# Substitutions in a nanobody directed at a putative small heat shock protein

The target is a putative small heat shock protein from Euryarchaeota.

Target sequence: MAALRVAPYVCAYSDENEENLHIEIELPGVDKKDITFKMQETSFSIDAARGDVRYVGTYAIGCPVDPDRAKATFRNGLLAVDVPYIQPAAEEVKQIPIAE

Starting nanobody sequence: EVQLVESGGGVVQPGGSLRLSCAASGFTTRIKFMYWYRQAAGIERELIAYIFINGNTNYVDSVKGRFTISRDNSENTMYLQMNSLRAEDTGLYYCARGRRFIARGNRLYPIFDHWGQGTLVTVSS

Predicted starting complex, target first:
């Protein structure tokens, strides 16, 4: 049967020096092997199932992070992710494509 | 004590300019992210711009090219230069600081631990 889709409880904070973002996602009763966590510079998503419940969500991040340096741990039903903010390049300019 | 004080609001004609200031005092550490929000009547506050301590900036699309955020050498004072003002820019403008976030809907929202009282900008002919 289809699992009940539930948004997990998610909070985050910047560390004291505002160099890293710490994200916490509550996934009670989920096995680590059933967790899919994906991250981009300005978003992350979670998909984790247990029995008849499926925790799903996609979240925008206000300030860009570096997913290549993200570290995730899972313990006691809590997914914890630490990720550095991107240090902005001094001269990076992007041309935005104009869609038809 | 910790305070954020906005100033520089006023009444201006469409096409005009204003410069807002946010002075932060009472903080023991340098603030890395400072934010400008605005609120029109009957609408939730919206983020419009922020600035990182190294001077790098971000803007929402509705103000890009018209608004410029900057910060001075004290690193706890932030400015918003608003050019080409339109009637839709009318609202109460707040500066804010916070390091904690909570998920609501599809994004992380800052939980601000410090807000100013706001400065009113009115754009009318």
């Amino acid at each position: 049967m289809a699992a009940l889709r539930v948004a997990p409880y998610v909070c985050a904070y910047s560390d004291e020096n505002e160099e890293n973002l710490h994200i916490e996602i509550e996934l009670p009763g989920v096995d680590k092997k059933d967790i899919t966590f994906k991250m981009q510079e300005t978003s992350f998503s979670i998909d984790a199932a247990r029995g008849d419940v499926r925790y799903v969500g996609t979240y925008a991040i206000g300030c860009p992070v570096d997913p290549d340096r993200a570290k995730a741990t899972f313990r006691n039903g809590l997914l914890a992710v630490d990720v550095p903010y991107i240090q902005p390049a001094a001269e990076e300019v992007k041309q935005i494509p104009i869609a038809e | 004590e910790v305070q954020l004080v906005e100033s520089g609001g006023g009444v201006v004609q469409p096409g005009g300019s204003l410069r807002l200031s946010c002075a932060a005092s009472g903080f023991t550490t340098r603030i890395k992210f400072m934010y400008w929000y605005r609120q029109a009547a009957g609408i939730e506050r919206e983020l419009i711009a922020y600035i990182f301590i190294n001077g790098n900036t971000n803007y929402v699309d509705s103000v890009k090219g018209r608004f410029t955020i900057s910060r001075d050498n004290s690193e706890n004072t932030m400015y918003l230069q608003m050019n080409s003002l339109r009637a839709e820019d009318t609202g109460l403008y707040y500066c804010a600081r916070g390091r904690r976030f909570i998920a609501r809907g599809n994004r992380l929202y800052p939980i601000f631990d410090h807000w100013g009282q706001g400065t009113l900008v009115t754009v009318s002919s």

All structures and binding effects described here are computed, not measured, and reflect how a predictive model judges each interface.

## The binder's contacts around target Glu18 and Gly62

The first candidate introduces p.Lys32Arg in CDR1 and p.Asn56Thr in CDR2 of the starting design, which serves as the initial template. Binder Lys32 hydrogen-bonds to and rests against target Asn17 and Glu18 and forms a salt bridge with Glu19, while binder Asn56 has no stable contact. Judged against the template, the pair confers no appreciable change in predicted binding and is not retained. Arg32 stays on target Glu18 but exchanges Asn17 and Glu19 for Cys63 and Tyr85, a trade that may balance out. Thr56 remains unengaged.

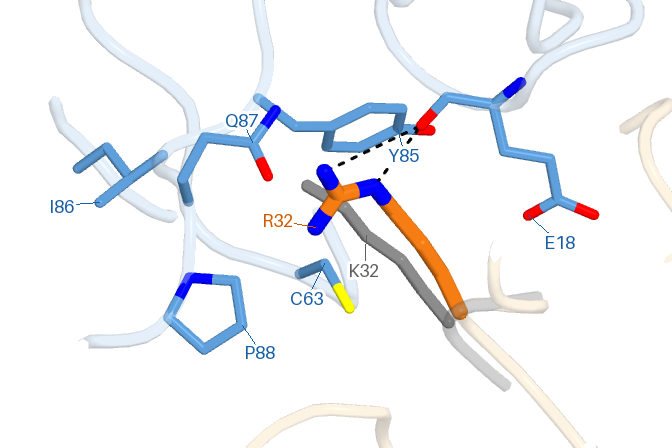
p.Lys32Arg near target Glu18, Cys63 and Tyr85, with the old binder overlaid on the new pose, the old side chain gray, the new one orange and target residues blue. Only one of the repeated predictions is pictured each time, with dashes for its possible hydrogen bonds; the description keeps to bonds found in a majority of the models.

The next candidate combines p.Tyr50Ser in CDR2 with p.Arg107Lys in CDR3. Binder Tyr50 hydrogen-bonds to the backbone of target Gly62, and binder Arg107 lies against target Ala60. The combination is predicted to be roughly binding-neutral, so the template stands. Ser50 loses the hydrogen bond, and Lys107 only grazes target Tyr59 and Ala60, suggesting that neither original contact contributes much in this background.

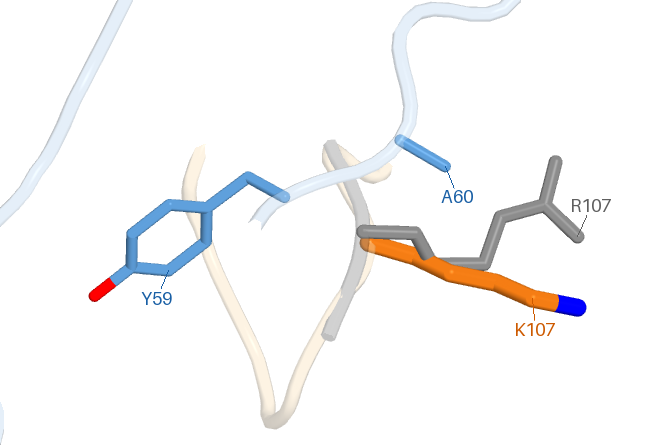
p.Arg107Lys beside target Tyr59 and Ala60.

The single substitution p.Lys32His replaces the lysine that spans target Asn17, Glu18 and Glu19. This variant is expected to bind on par with the template and is not adopted. His32 touches and hydrogen-bonds to target Glu18 alone. Both replacements at this position give up the Glu19 salt bridge without evident cost, so that charge pair appears dispensable.

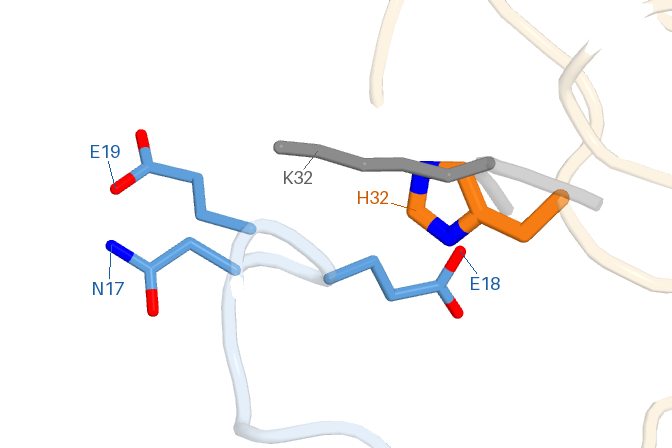
p.Lys32His beside target Asn17, Glu18 and Glu19.

In CDR2, p.Phe52Tyr accompanies p.Ile53Gly. Binder Phe52 just brushes target Glu18, and binder Ile53 makes no lasting contact. Relative to the template, the pair confers improved predicted binding, and this candidate becomes the template. Tyr52 sits against target Gly62 and Cys63 and hydrogen-bonds to the Gly62 backbone, while Gly53 stays out of contact. The added hydroxyl plausibly anchors the ring to this target loop, and glycine may give CDR2 room to adjust, but their contributions cannot be separated.

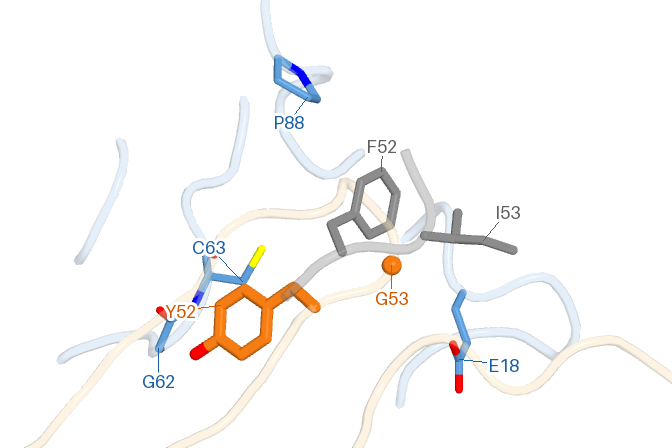
p.Phe52Tyr and p.Ile53Gly with target Glu18, Gly62, Cys63 and Pro88.

## CDR3 and the target strands

Another candidate carries p.Tyr52Arg and p.Arg99Lys. Binder Tyr52 holds target Gly62 and Cys63, while Arg99 in CDR3 pairs with the backbone of target Ser14 and lies along Asp15, Glu16 and Glu18. The substitutions are a large predicted loss for binding and are discarded. No reliable bound arrangement emerges. Lysine keeps the charge that complements this acidic loop but lacks arginine's broad hydrogen-bonding group, and position 52 loses its ring; either change could be responsible.

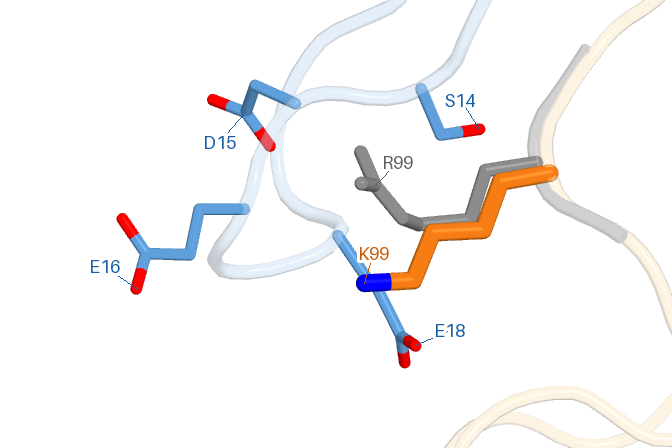
p.Arg99Lys with target Ser14, Asp15, Glu16 and Glu18.

Next, p.Tyr50Leu is paired with p.Phe101Tyr. Binder Tyr50 now only skims target Gly62, whereas binder Phe101 pairs with the backbone of target Ala12 and nestles among Ala12, Tyr13 and Leu21. The variant is expected to bind more weakly than the template, which is kept. Tyr101 preserves the Ala12 contacts but loses Tyr13 and Leu21, and Leu50 has no stable partner. A hydroxyl may fit poorly in this largely nonpolar patch, although position 50 could also contribute.

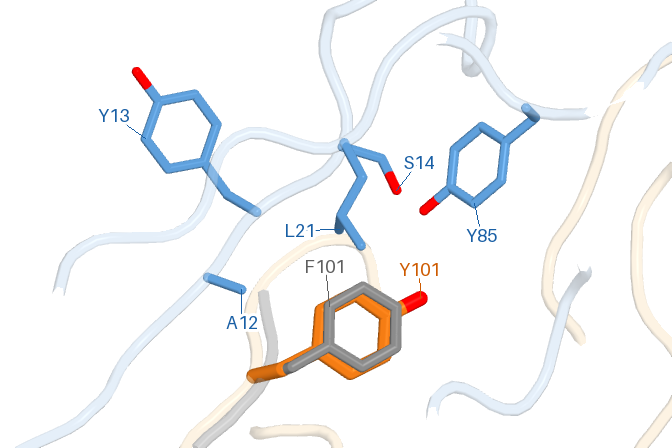
p.Phe101Tyr among target Ala12, Tyr13 and Leu21.

The substitutions p.Phe101Asn and p.Arg107Leu alter the same ring, on target Ala12, Tyr13 and Leu21, and the arginine on target Ala60. Judged against the template, they confer greatly diminished predicted binding and are dropped. The complex is too uncertain for new contacts to be assigned. A small, polar asparagine would probably leave the nonpolar patch uncovered, though its effect is not isolated from that of Leu107.

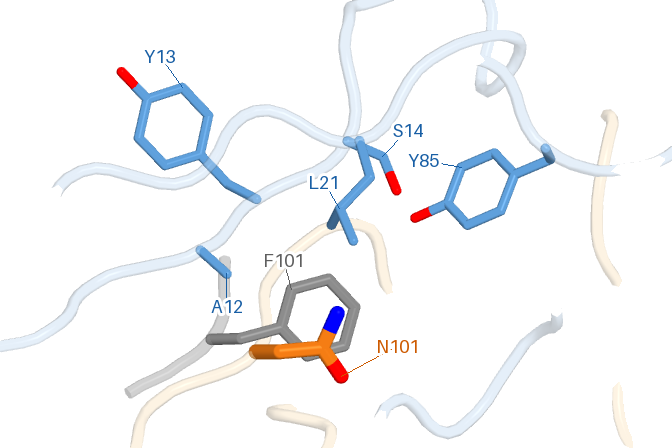
p.Phe101Asn among target Ala12, Tyr13 and Leu21.

On its own, p.Arg107Tyr replaces the arginine resting on target Ala60. The substitution is a predicted gain for binding and enters the template. Tyr107 covers both Ala60 and Gly62 of the target, perhaps because a flat ring lies well over the backbone that such small residues leave accessible. Elsewhere, binder Tyr52 gains contact with target Tyr85 and a hydrogen bond to the Glu18 backbone, binder Lys32 regains its salt bridge to target Glu19, and binder Leu108 leaves target Phe44. Some of the benefit may therefore be indirect.

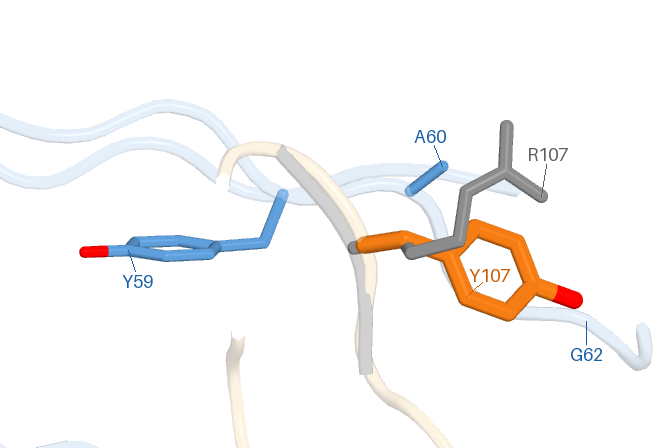
p.Arg107Tyr beside target Tyr59, Ala60 and Gly62.

Two binder glycines change in p.Gly53Tyr and p.Gly98Glu. They make only glancing contact with target Pro88 and Glu18, respectively. The pair is a large loss for modelled binding and is not carried forward. The binder cannot be placed reliably, so contacts offer no explanation. Added bulk could distort either CDR, and binder Glu98 could be repelled by target Glu18.

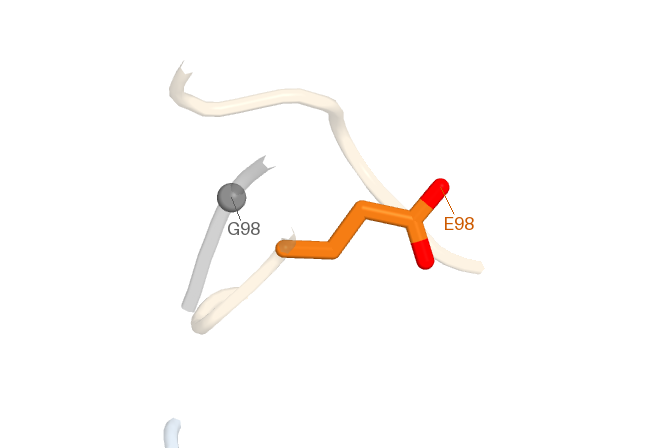
p.Gly98Glu, with no target residue near enough to be drawn.

Within CDR3, p.Arg99His is combined with p.Asn106Met. Binder Arg99 hydrogen-bonds to the backbone of target Ser14 and Asp15 and extends along Glu16 and Glu18; binder Asn106 pairs backbone to backbone with target Ala60. The variant is expected to bind far more weakly than the template and is set aside. It yields no dependable complex. Histidine, shorter and mostly uncharged, probably matches the acidic loop poorly, although a cost from Met106 cannot be excluded.

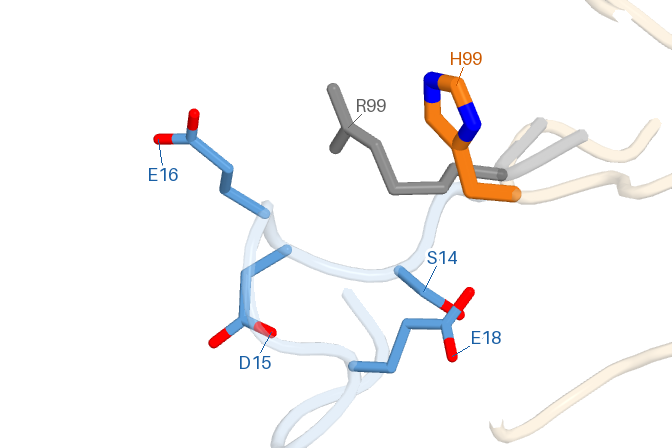
p.Arg99His with target Ser14, Asp15, Glu16 and Glu18.

## CDR1 and CDR2 near target Cys63, Tyr85 and Pro88

The substitutions p.Gly53Leu and p.Asn56Trp both lie near target Pro88, which binder Gly53 brushes and binder Asn56 now rests against. Compared with the template, they confer diminished predicted binding and are not kept. Leu53 still hardly reaches Pro88, and Trp56 lies on target Pro64 instead. Binder Tyr52 loses target Tyr85, while binder Leu108 shifts from target Ala12 to Phe44. The larger side chains may thus displace the binder without adding useful packing.

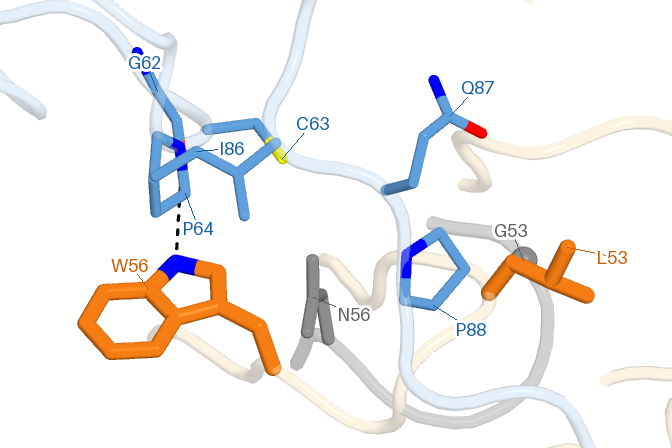
p.Asn56Trp and p.Gly53Leu near target Cys63, Pro64 and Pro88.

The following candidate joins p.Phe33Ile in CDR1 to p.Asn58Gly in CDR2. Binder Phe33 contacts target Glu18, Cys63 and Tyr85, and its backbone hydrogen-bonds to Glu18; binder Asn58 grazes target Gly62. The pair is a large predicted loss for binding, leaving the template unchanged. Ile33 retains only packing against Glu18, and Gly58 is unengaged. Binder Tyr50 moves from target Gly62 to Cys63 and Pro64, binder Leu47 meets Gly62, and the Lys32 salt bridge disappears. Branched isoleucine may fit this site poorly, or glycine may loosen CDR2.

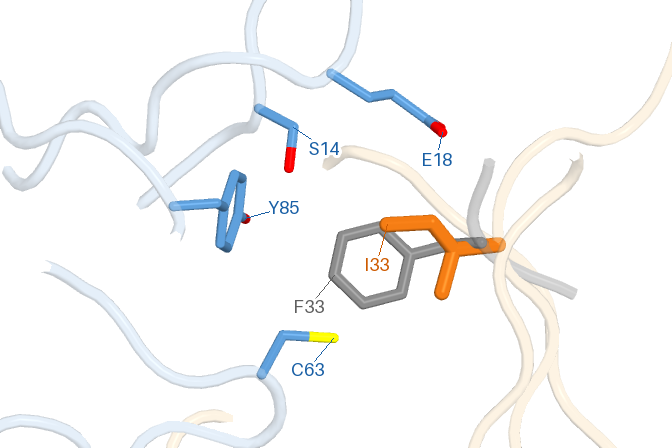
p.Phe33Ile with target Ser14, Glu18, Cys63 and Tyr85.

A related candidate pairs p.Phe33Pro with p.Asn58Gly, again replacing the ring on target Glu18, Cys63 and Tyr85 and the asparagine near Gly62. Judged against the template, it shows sharply diminished predicted binding and is discarded. Its placement on the target is unresolved. Proline lacks the backbone NH that presumably bonds to Glu18, but Gly58, shared with the previous candidate, could also account for both results.

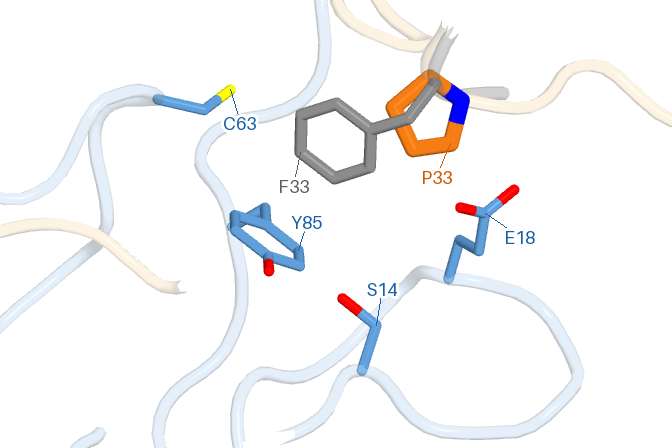
The p.Phe33Pro variant overlaid on the earlier design's pose, with target Ser14, Glu18, Cys63 and Tyr85.

## Backbone pairing at target Ala12, Ser14 and Ala60

The single substitution p.Arg99Asn shortens the binder side chain that runs along target Ser14, Asp15, Glu16 and Glu18. It is a large loss for computed binding, and Arg99 stays. Asn99 keeps only the backbone pairing with Ser14. Binder Tyr52 also loses its contacts with target Glu18, Tyr85 and Gln87, although binder Tyr50 gains Cys63. This candidate isolates position 99 and suggests that backbone pairing is insufficient without arginine's reach, charge and hydrogen-bond donors.

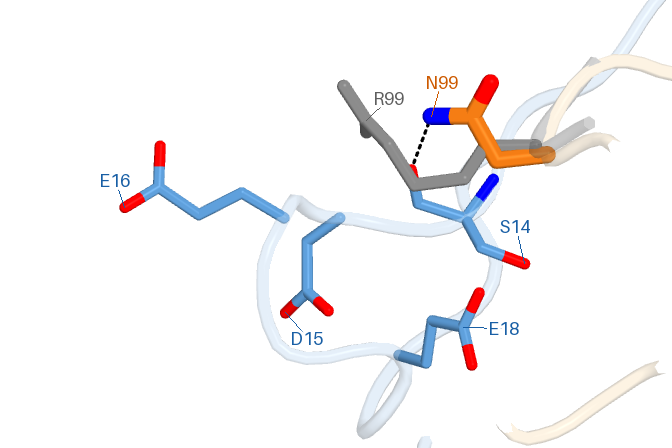
p.Arg99Asn with target Ser14, Asp15, Glu16 and Glu18.

Next come p.Tyr50Leu and p.Leu108Val. In this template, binder Tyr50 hydrogen-bonds to the backbone of target Gly62 and Cys63, while binder Leu108 touches target Ala12 and pairs with the Ala60 backbone. The variant is expected to bind much more weakly than the template and is not adopted. No trustworthy binding geometry is found. Leucine cannot supply tyrosine's hydroxyl, and the shorter valine may fail to reach the target's nonpolar surface; either or both could matter.

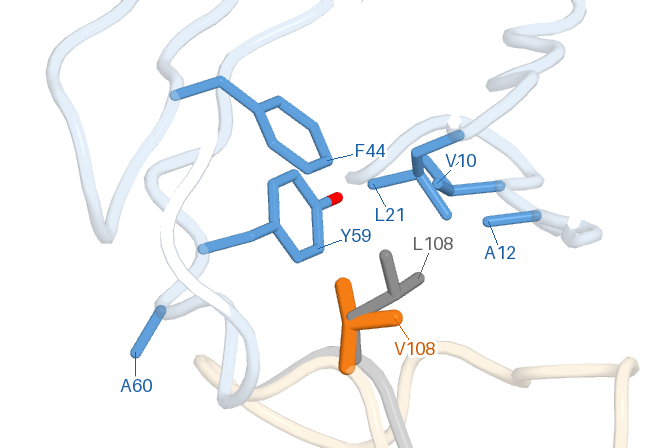
p.Leu108Val near target Val10, Ala12, Phe44 and Ala60.

The substitutions p.Arg99Glu and p.Phe101Tyr alter the binder's contacts with the target's acidic loop and with Ala12, Tyr13 and Leu21, respectively. Relative to the template, they confer greatly diminished predicted binding and are dropped. The model settles on no credible complex. Glutamate probably meets repulsion from target Asp15, Glu16 and Glu18, and Tyr101, present in an earlier weakened candidate, may add to the cost.

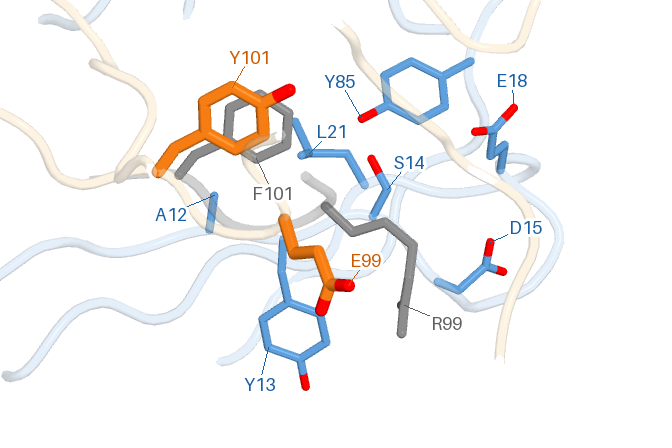
p.Phe101Tyr and p.Arg99Glu with target Ala12, Tyr13, Asp15, Glu18 and Leu21.

## Binder position 33 and the middle of CDR3

Another candidate carries p.Phe33Leu and p.Asn106Leu. Binder Phe33 lies against target Glu18, Cys63 and Tyr85, and binder Asn106 pairs with the backbone of target Ala60. The combination is a large predicted loss for binding, and the template is kept. New contacts cannot be determined with confidence. Leucine may lose the ring's packing without offering a polar bond in exchange, or asparagine may support a CDR3 conformation that leucine disfavors.

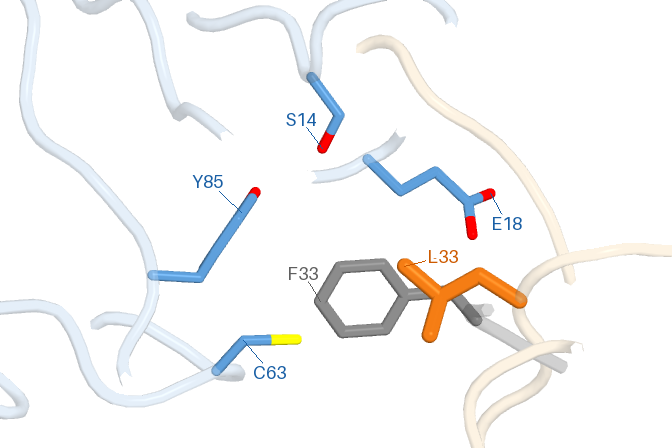
p.Phe33Leu with target Ser14, Glu18, Cys63 and Tyr85.

The substitution p.Phe33Gln is paired with p.Ile102Leu. Binder Phe33 contacts target Glu18, Cys63 and Tyr85, and binder Ile102 lies against target Tyr9 and Cys11. The variant is expected to bind more strongly than the template and replaces it. Gln33 gives up the ring's packing but keeps the backbone bond to Glu18 and adds a hydrogen bond to target Ser14; Leu102 touches only Tyr9.

Binder Asn54 now bonds to the backbone of target Ile86 and rests on Pro88. Binder Tyr52 gains packing against target Gly62 but loses its bonds to Glu18 and Gln87, and the Lys32 salt bridge is lost. Glutamine's polar tip and the resettled CDR2 may explain the gain, though neither substitution is tested alone.

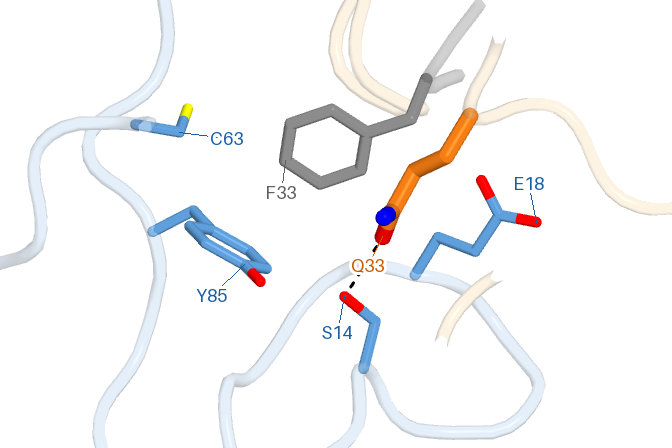
p.Phe33Gln with target Ser14, Glu18, Cys63 and Tyr85.

## The whole interface

The best design carries p.Phe33Gln, p.Phe52Tyr, p.Ile53Gly, p.Ile102Leu and p.Arg107Tyr. Its predicted binding is far better than that of the starting design, and its interface is modelled with confidence.

Final sequence: EVQLVESGGGVVQPGGSLRLSCAASGFTTRIKQMYWYRQAAGIERELIAYIYGNGNTNYVDSVKGRFTISRDNSENTMYLQMNSLRAEDTGLYYCARGRRFLARGNYLYPIFDHWGQGTLVTVSS

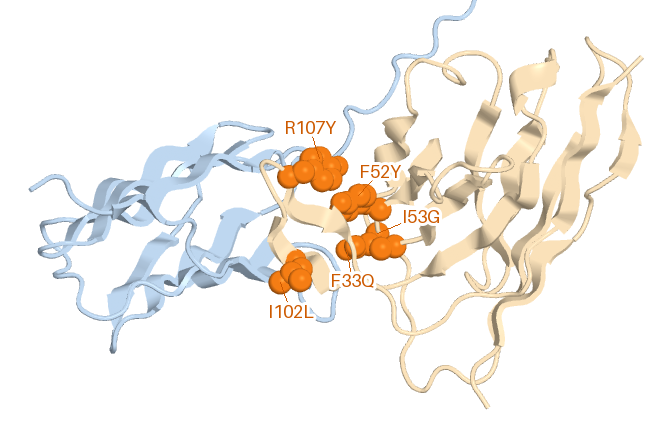
The whole final complex, with the target pale blue, the binder pale orange and side chains that differ from the start shown as orange spheres.

The predictions favor a CDR3 that pairs its backbone with two target strands: binder Arg99, Phe101 and Ala103 with target Ser14, Ala12 and Val10, and binder Asn106 and Leu108 with target Ala60. The clearest side-chain preferences, each isolated by a single substitution, are arginine at 99 beside the acidic loop and tyrosine at 107 over target Ala60. Paired substitutions also support keeping phenylalanine at 101 and leucine at 108 against nonpolar surfaces, and asparagine at 106.

In CDR1 and CDR2, the favored combination is glutamine at 33, bonding to target Ser14, and tyrosine at 52 against target Gly62, Cys63 and Tyr85, with glycine at 53 and asparagines at 54 and 56 near target Pro88. Binder position 32 tolerates arginine or histidine. The predictions argue against shortening Arg99 or reversing its charge. With less certainty, because these changes occur only in pairs, they also disfavor polar groups at 101, bulk at 53 and 56, glutamate at 98, leucine at 50, glycine at 58, and isoleucine, leucine or proline at 33.